# Tuning a nanobody against a hotdog fold thioesterase

The target, a hotdog fold thioesterase from Erythrobacteraceae: MGAEFVSFDKDTNTVTINFTAPEVFITPRGSVQGGLVAGFLDETMGWAHTYSTNGEYSPLMLDVNFSLLRPVRQGPLVAKGTVIKAGKRIVFLSAELMEPDGTILARGTSTCIPTPNPGIDLSVPR

The starting nanobody: QVQLVETGGGLVQPGGSLRLSCTASGFIFRMSSMTWYRQAPGKQRELVAVILSSGGITNYTDSVRGRFTISRDNTKNMVYLQMNSLKPEDTAVYYCNVLFSSSWGQGTQVTVSS

Modelled complex:
């Protein structure tokens, strides 16, 4: 799997995932294709919600918004996903994709409905 | 373990259509963004299309935009690629994948030839 779970901080409801962008993601211009970056942010937000519920729920995303701030290169990346607010019916999520030094490359936000997902395996984002 | 099975390829004339299917298992399909890639002989594998977990957001490489449509059925754990207006340059082995998997299926051959 190209993504590796690092931690989930219960105080901030923030998941940290390490990710190495493989060569197959790279366009001829040397950067990761934007649709793939959006997909990674979407999944990172999903895991933030899933970890915040100890795997009892996974999100049904109602909307997703992404901003690509800088080119994403092949190599090591860090994603952080956060549950901004967990309401009864609607949960608000955010994510950032960054270089290991903390330079922010992309951001995303989403709203979702918590959906029961028994049997989810928290040991693997994949 | 991630398992991916691509079907629906074949030989078709220019201007024709094919629908590829991908059956996926070994991961949480509903939470995963899914992709189609293709590889022509002697070339690097390239992205064709992406569909996010919600199914409402898609993206395509420029050479197929407007001709190909990616879709998914989360109840069946399936991803599809509807390919219309096929051209000889679309000839390749087509692969589906989950966004972050390093595992690949066998792919399905699409040949566009007059």
């Amino acid at each position: 799997m190209g993504a590796e779970f690092v931690s989930f901080d219960k105080d901030t409801n923030t998941v940290t995932i390490n990710f190495t962008a493989p060569e197959v993601f790279i366009t001829p211009r040397g950067s990761v294709q934007g649709g793939l970056v959006a997909g990674f942010l979407d999944e990172t937000m999903g895991w933030a919600h899933t970890y915040s519920t100890n795997g009892e729920y996974s999100p049904l995303m109602l909307d997703v918004n992404f901003s690509l701030l800088r080119p994403v290169r092949q190599g090591p990346l860090v994603a952080k996903g956060t549950v901004i607010k967990a309401g009864k019916r609607i949960v608000f999520l955010s994510a950032e994709l960054m270089e290991p030094d903390g330079t922010i490359l992309a951001r995303g936000t989403s709203t979702c409905i918590p959906t029961p997902n028994p049997g989810i395996d928290l040991s693997v984002p994949r | 373990q991630v398992q991916l099975v691509e079907t629906g390829g074949g030989l078709v004339q220019p201007g024709g259509s094919l629908r590829l299917s991908c059956t996926a298992s070994g991961f949480i399909f509903r939470m995963s963004s899914m992709t189609w890639y293709r590889q022509a002989p002697g070339k690097q594998r390239e992205l064709v299309a992406v569909i996010l977990s919600s199914g409402g957001i898609t993206n395509y490489t420029d050479s197929v935009r407007g001709r190909f449509t990616i879709s998914r059925d989360n109840t069946k754990n399936m991803v599809y690629l509807q390919m219309n207006s096929l051209k000889p340059e679309d000839t390749a082995v087509y692969y589906c994948n989950v966004l972050f998997s390093s595992s690949w299926g066998q792919g399905t051959q699409v040949t566009v030839s007059s």

The site centres on a target helix running from Gly34 to Thr50. It offers small residues (Gly35, Ala38, Gly39), larger hydrophobic ones (Leu36, Phe40, Trp47) and the acids Asp42 and Glu43, with Val24 and Phe25 nearby. The nanobody meets it with all three CDR loops and part of its framework. Numbering is sequential along each chain and follows no antibody scheme.

The structures and binding effects described here, however plausible, are computed predictions, not measurements. Each trial mutates the incumbent, meaning the best nanobody so far.

## 1. Ile28→Thr + Ser33→Asn

Q: In CDR1, Ile28 rests against the target's Ile120, and Ser33 makes a backbone hydrogen bond to its Glu43. Should Ile28→Thr + Ser33→Asn be considered a gain-of-binding variant?

A: No, it is predicted to lose binding. Its placement is too uncertain to reveal new contacts. Threonine offers less hydrophobic surface and asparagine needs more room, so either could be responsible.

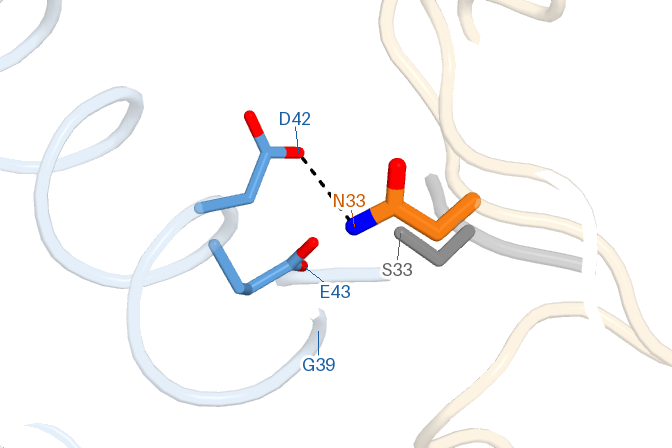
Ser33→Asn, with the old side chain in gray, the new one in orange and target residues Gly39, Asp42 and Glu43 in blue. These views use one predicted model apiece and draw its polar contacts as dashes; the text goes by what most predictions agree on, which may be fewer bonds.

## 2. Arg30→Tyr + Thr35→Val

Q: CDR1's Arg30 hydrogen-bonds to the target's Ser58 and Pro59 backbone and touches its Thr115, while Thr35 only grazes target Leu36. Is Arg30→Tyr + Thr35→Val expected to increase affinity?

A: No; a decrease is expected, and no reliable pose emerges. Tyrosine may be unable to reproduce the flexible arginine's hydrogen bonds, although the valine could also contribute.

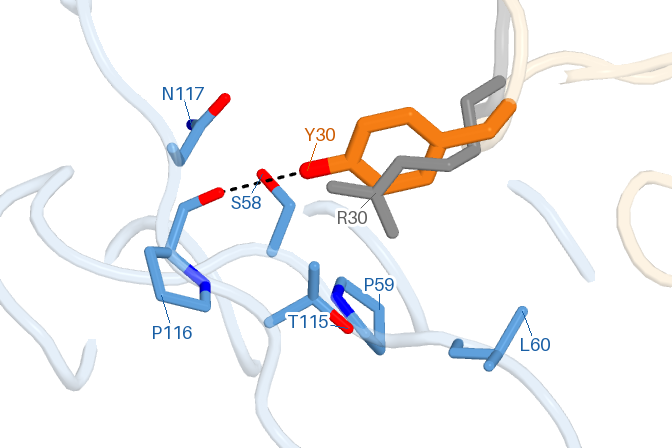
Arg30→Tyr beside target residues Ser58, Pro59, Thr115 and Asn117.

## 3. Val50→Met + Leu99→Glu

Q: Val50 in CDR2 lies against the target's Gly35 and Leu36. Leu99 in CDR3 contacts target Phe25, Leu36, Gly39, Phe40 and Glu43. Is Val50→Met + Leu99→Glu worth synthesizing for tighter binding?

A: No, it is predicted to bind far worse, so the starting design remains the incumbent. The variant cannot be placed with confidence. A negative charge among hydrophobic residues and beside Glu43 seems costly, and methionine might add crowding.

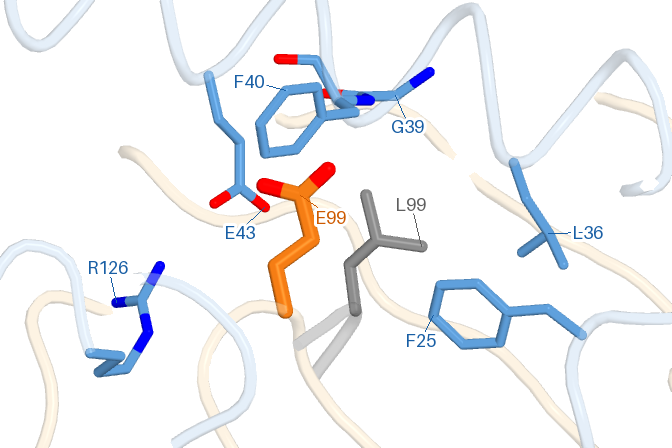
Leu99→Glu, with the variant laid onto the earlier pose, among target Phe25, Leu36, Phe40 and Glu43.

## 4. Gly55→Ser + Asn59→Gln

Q: In CDR2, Gly55 has no lasting contact with the target, and Asn59 touches target Gly35. Is Gly55→Ser + Asn59→Gln a better, worse or equivalent binder?

A: A far better binder, by prediction, and the new incumbent. Ser55 hydrogen-bonds to the target's Asp42 through both backbone and side chain, while Gln59 keeps the Gly35 contact and bonds to that residue's backbone. Elsewhere, the nanobody's Arg30 trades target Ser58 and Thr115 for Asn117, and Ile28 reaches target Trp47. An added hydroxyl and a longer amide probably satisfy available acceptors, but their shares of the gain cannot be separated.

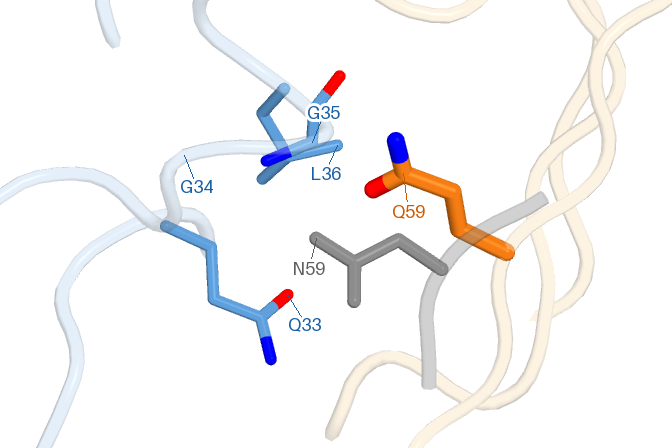
Asn59→Gln beside the target stretch from Gln33 to Leu36.

## 5. Ile28→Val

Q: CDR1's Ile28 now touches the target's Trp47, Ile120 and Arg126. Is binding preserved in the Ile28→Val variant?

A: Yes, predicted binding is essentially preserved, and the incumbent stays. Valine keeps Trp47 and Ile120 but lets go of Arg126, which suggests that a smaller hydrophobic side chain covers what matters here.

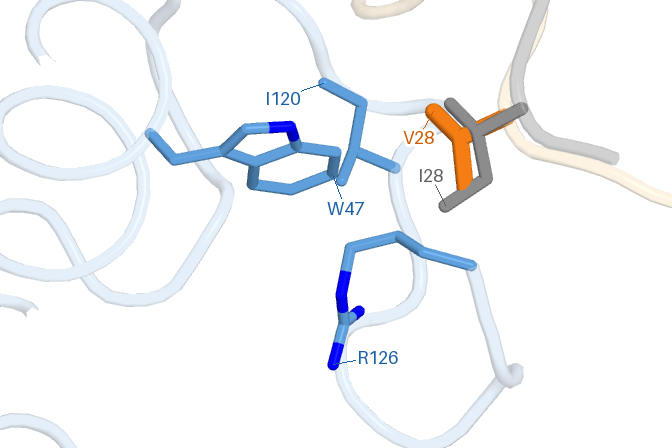
Ile28→Val with target residues Trp47, Ile120 and Arg126.

## 6. Phe100→Ile

Q: Phe100 in CDR3 shares a backbone hydrogen bond with the target's Gly2 and contacts its Gly2, Phe19, Phe25, Gly39, Phe40 and Glu43. Is Phe100→Ile better than, worse than or the same as the incumbent?

A: Better, as modelled, so Ile100 is carried forward. It sits against target Gly2, Ala3, Phe19 and Phe40, without the backbone bond. The nanobody's Leu52 also gains target Phe66, and its Ser33 packs against target Glu43. The local contacts alone do not explain the improvement; perhaps a smaller residue lets the wider interface settle.

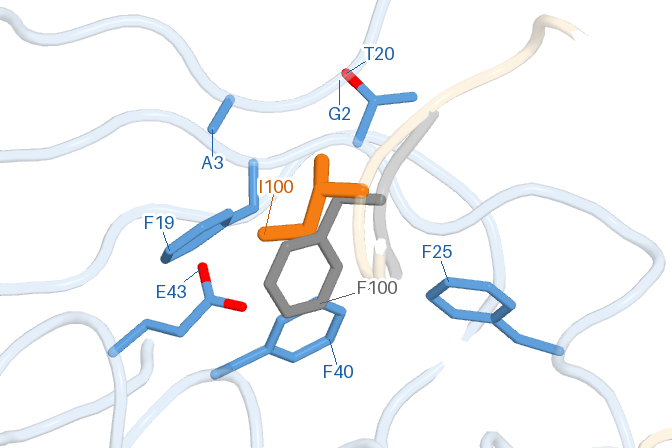
Phe100→Ile among target residues including Gly2, Ala3, Phe19 and Phe40.

## 7. Ser54→Arg + Ile57→Lys

Q: In CDR2, Ser54 makes a backbone hydrogen bond to the target's Asp42 and touches its Met61, while Ile57 brushes target Val64 and Phe66. Does Ser54→Arg + Ile57→Lys count as a gain-of-binding variant?

A: No, the predicted loss is large. Arg54 forms a salt bridge with Asp42 and bonds to the target's Pro59 backbone, but Lys57 finds no stable partner. The nanobody's Tyr37, Val50 and Leu52 each lose packing, so accommodating the long, charged pair may cost more than the salt bridge returns.

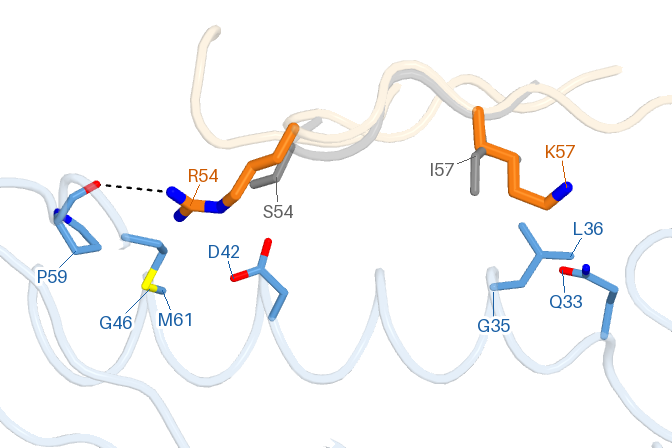
Ser54→Arg + Ile57→Lys, with the old binder laid onto the new pose, near target Asp42, Pro59 and Met61.

## 8. Ser53→Arg

Q: CDR2's Ser53 hydrogen-bonds to the target's Asp42 with both its backbone and its hydroxyl. Is Ser53→Arg expected to raise affinity?

A: No; a large decrease is expected. Arg53 makes a salt bridge with Asp42 and bonds to its backbone, but the pose shifts. The nanobody's Arg30 loses its bond to target Asn117, and Met31 leaves target Ile120. Arginine appears too bulky here despite its complementary charge.

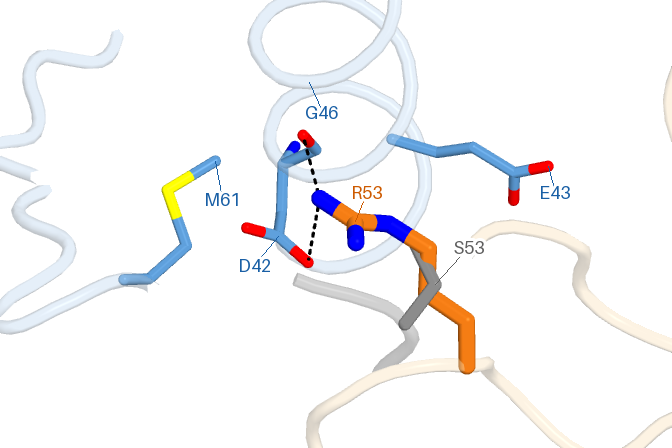
Ser53→Arg beside target residues Asp42, Glu43, Gly46 and Met61.

## 9. Ser55→Tyr

Q: Ser55 in CDR2 hydrogen-bonds to the target's Asp42 and leans on its Met61. Is Ser55→Tyr worth making if the goal is tighter binding?

A: No, its computed binding is far worse. Tyr55 lies against target Gly39 and Asp42 without serine's hydrogen bonds, although the neighbouring Ser54 picks one up to Asp42. The ring probably carries its hydroxyl too far out to replace serine's.

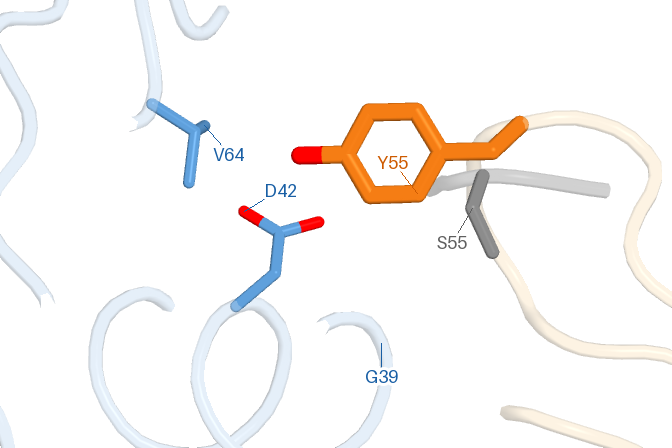
Ser55→Tyr, with the old binder laid onto the new pose, near target Gly39, Asp42 and Val64.

## 10. Ser32→Asn

Q: Ser32 in CDR1 makes only glancing contact with the target's Glu43. How does Ser32→Asn rate: better binder, worse binder or equivalent?

A: Equivalent in the prediction, so it is not kept. Asn32 bonds to the backbone of target Arg126, and packing elsewhere is reshuffled: the nanobody's Tyr37 gains target Phe25, for example, while its Trp104 loses target Val24. A bond to the possibly mobile end of the chain may be worth little.

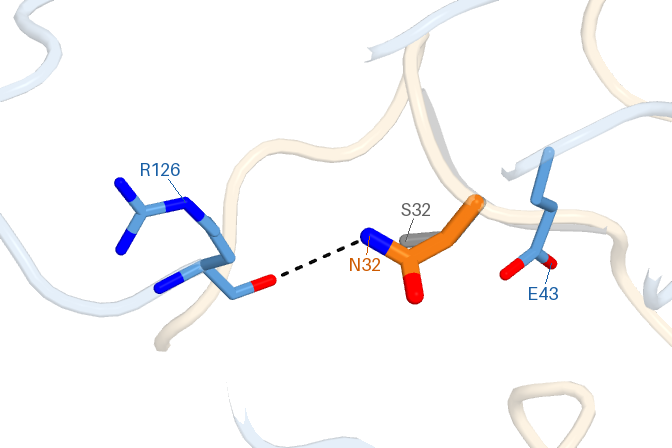
Ser32→Asn with target residues Glu43 and Arg126.

## 11. Leu52→Ile + Ser102→Asn

Q: CDR2's Leu52 nestles against the target's Ala38, Gly39, Asp42 and Phe66, and CDR3's Ser102 touches target Met1. Is binding preserved with Leu52→Ile + Ser102→Asn?

A: No, predicted binding is greatly reduced. Ile52 retains only Gly39, Asn102 bonds to the Met1 backbone, and the nanobody's Ser53 loses its backbone bond to Asp42. Isoleucine branches closer to the main chain than leucine and may fit the helix poorly, though this pair does not isolate its effect.

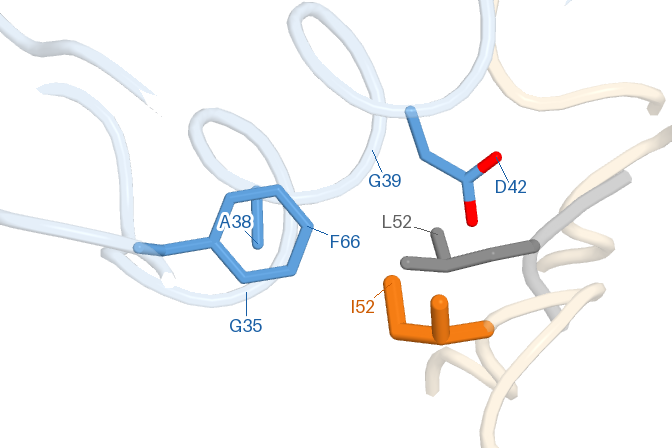
Leu52→Ile beside target residues Ala38, Gly39, Asp42 and Phe66.

## 12. Ser55→Val

Q: The incumbent's CDR2 still has Ser55 bonded to target Asp42 and touching target Met61. Is Ser55→Val better, worse or the same for binding?

A: Far worse, according to the prediction. Val55 merely skims the target's Val64, and the nanobody's Leu52 loses contact with Asp42. As with tyrosine, the likely problem is the lack of a small hydrogen-bond donor beside the carboxylate.

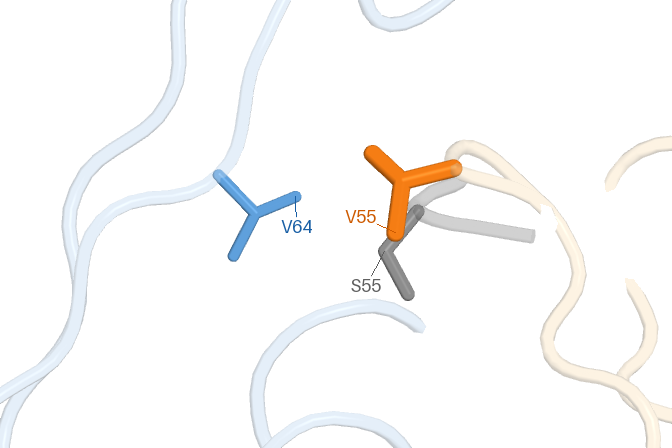
Ser55→Val, with the old binder laid onto the new pose, near target Val64.

## 13. Leu52→Lys

Q: Leu52 in CDR2 covers the target's Ala38, Gly39 and Phe66 and also touches its acidic Asp42. Should Leu52→Lys be considered a gain-of-binding mutation?

A: No, it is predicted to lose much of its binding. There is no trustworthy pose to inspect, but burying a charged amine on this largely nonpolar patch plausibly outweighs any attraction to Asp42.

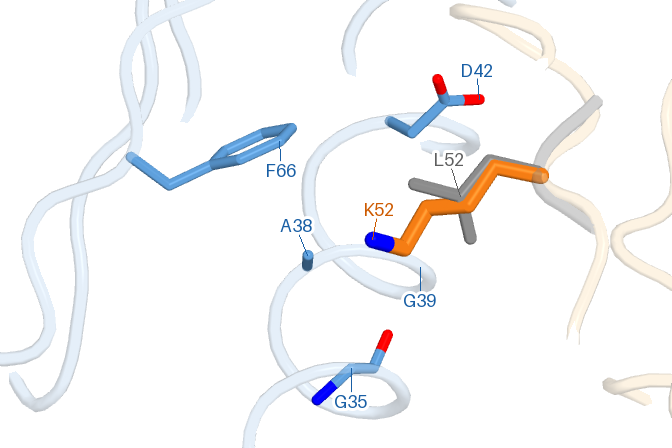
Leu52→Lys, with the variant laid onto the earlier pose, near target Ala38, Gly39, Asp42 and Phe66.

## 14. Leu52→Met + Ser55→Asn

Q: In CDR2, Leu52 spans the target's Ala38, Gly39, Asp42 and Phe66, while Ser55 bonds to Asp42 and touches target Met61. Is Leu52→Met + Ser55→Asn expected to increase affinity?

A: No; a steep decrease is expected, and the nanobody adopts a different pose. Met52 lies on target Leu36, Gly39 and Phe40, and Asn55 bonds to the backbone of target Gly35. Neither engages Asp42, suggesting that one or both mutations dislodge the loop from that anchor.

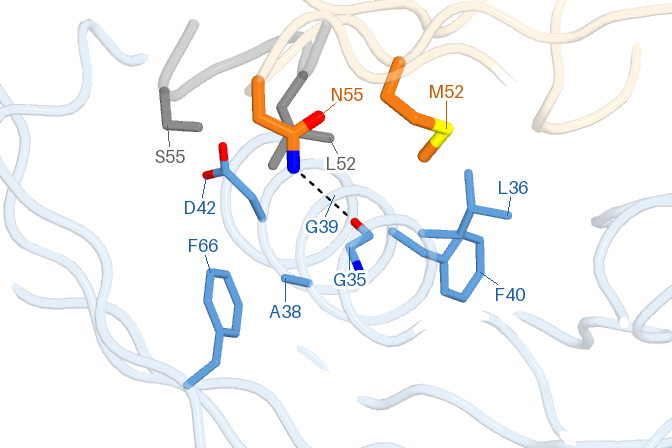
Leu52→Met + Ser55→Asn with target residues including Gly35, Leu36, Phe40 and Asp42.

## 15. Leu99→Arg + Ser102→Met

Q: In CDR3, Leu99 contacts the target's Phe25, Leu36, Gly39 and Phe40, and Ser102 touches target Met1. Is Leu99→Arg + Ser102→Met worth synthesizing as a tighter binder?

A: No, it is predicted to bind worse. Arg99 gains a salt bridge with target Glu43 but gives up Leu36, and Met102 makes no persistent contact. A charge in hydrophobic surroundings may be the cost, as may the lost Met1 contact.

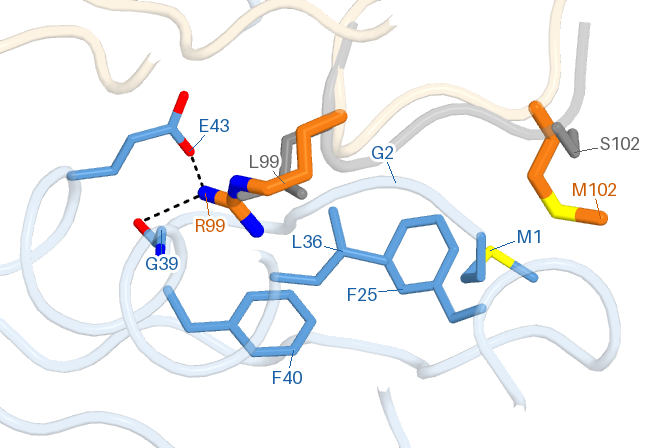
Leu99→Arg + Ser102→Met near target Met1, Phe25, Leu36, Phe40 and Glu43.

## 16. Leu52→His

Q: CDR2's Leu52 remains seated on the target's Ala38, Gly39, Asp42 and Phe66. Does Leu52→His give a better, worse or equivalent binder?

A: A worse binder, as computed. His52 keeps Ala38, Gly39 and Asp42 and bonds to the backbones of target Gly35 and Gly39, but loses Phe66. The polar bonds apparently do not make up for leucine's hydrophobic fit.

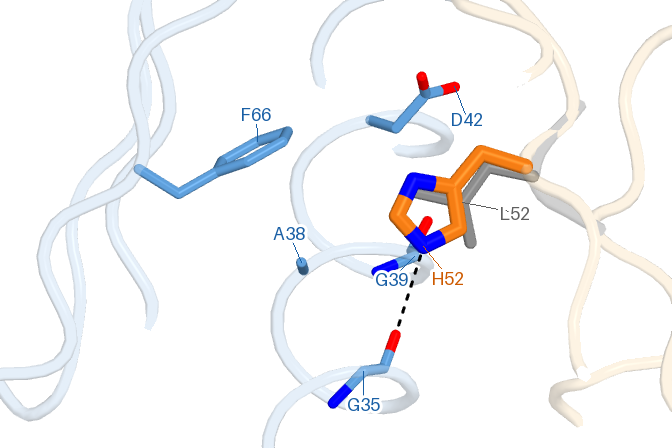
Leu52→His beside target residues Gly35, Ala38, Gly39, Asp42 and Phe66.

## What this target wants

The best design carries Gly55→Ser + Asn59→Gln + Phe100→Ile. It is predicted to bind far better than the start, with moderate confidence in the modelled interface.

Its sequence: QVQLVETGGGLVQPGGSLRLSCTASGFIFRMSSMTWYRQAPGKQRELVAVILSSSGITQYTDSVRGRFTISRDNTKNMVYLQMNSLKPEDTAVYYCNVLISSSWGQGTQVTVSS

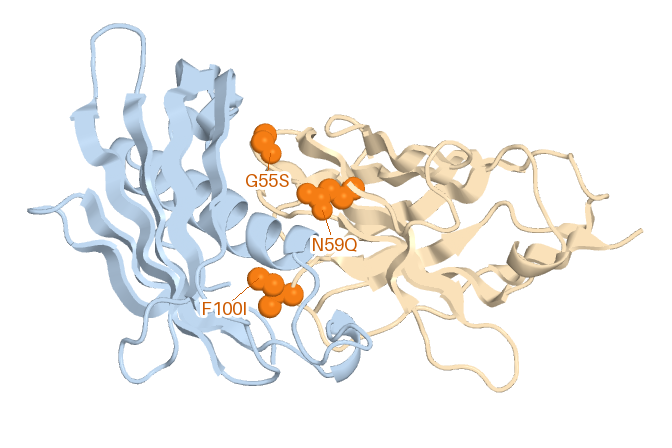
The final complex, with the target in pale blue, the nanobody in pale orange and the side chains that differ from the start as orange spheres.

The predictions favor small hydrogen-bond donors around the target's Asp42, supplied by the nanobody's Ser53, Ser54 and Ser55, alongside Gln59 bonding to the target's Gly35 backbone. At binder position 52, they favor leucine, whose shape reaches from the helix to target Phe66.

In CDR3, they favor aliphatic side chains, Leu99 and Ile100, against the target's Phe19, Phe25, Leu36 and Phe40. In CDR1, isoleucine or valine serves at position 28, while Arg30 and Ser33 bond to target Asn117 and Glu43, respectively. The framework's Tyr37, Arg45 and Trp104 cover target Val24, though no trial tests them.

The predictions argue against enlarging the CDR2 serines, reshaping Leu52 or putting charges on the hydrophobic patches. The target's acids may invite arginine, but every variant that gains such a salt bridge is predicted to bind worse, so close fit appears to matter more here than opposite charge.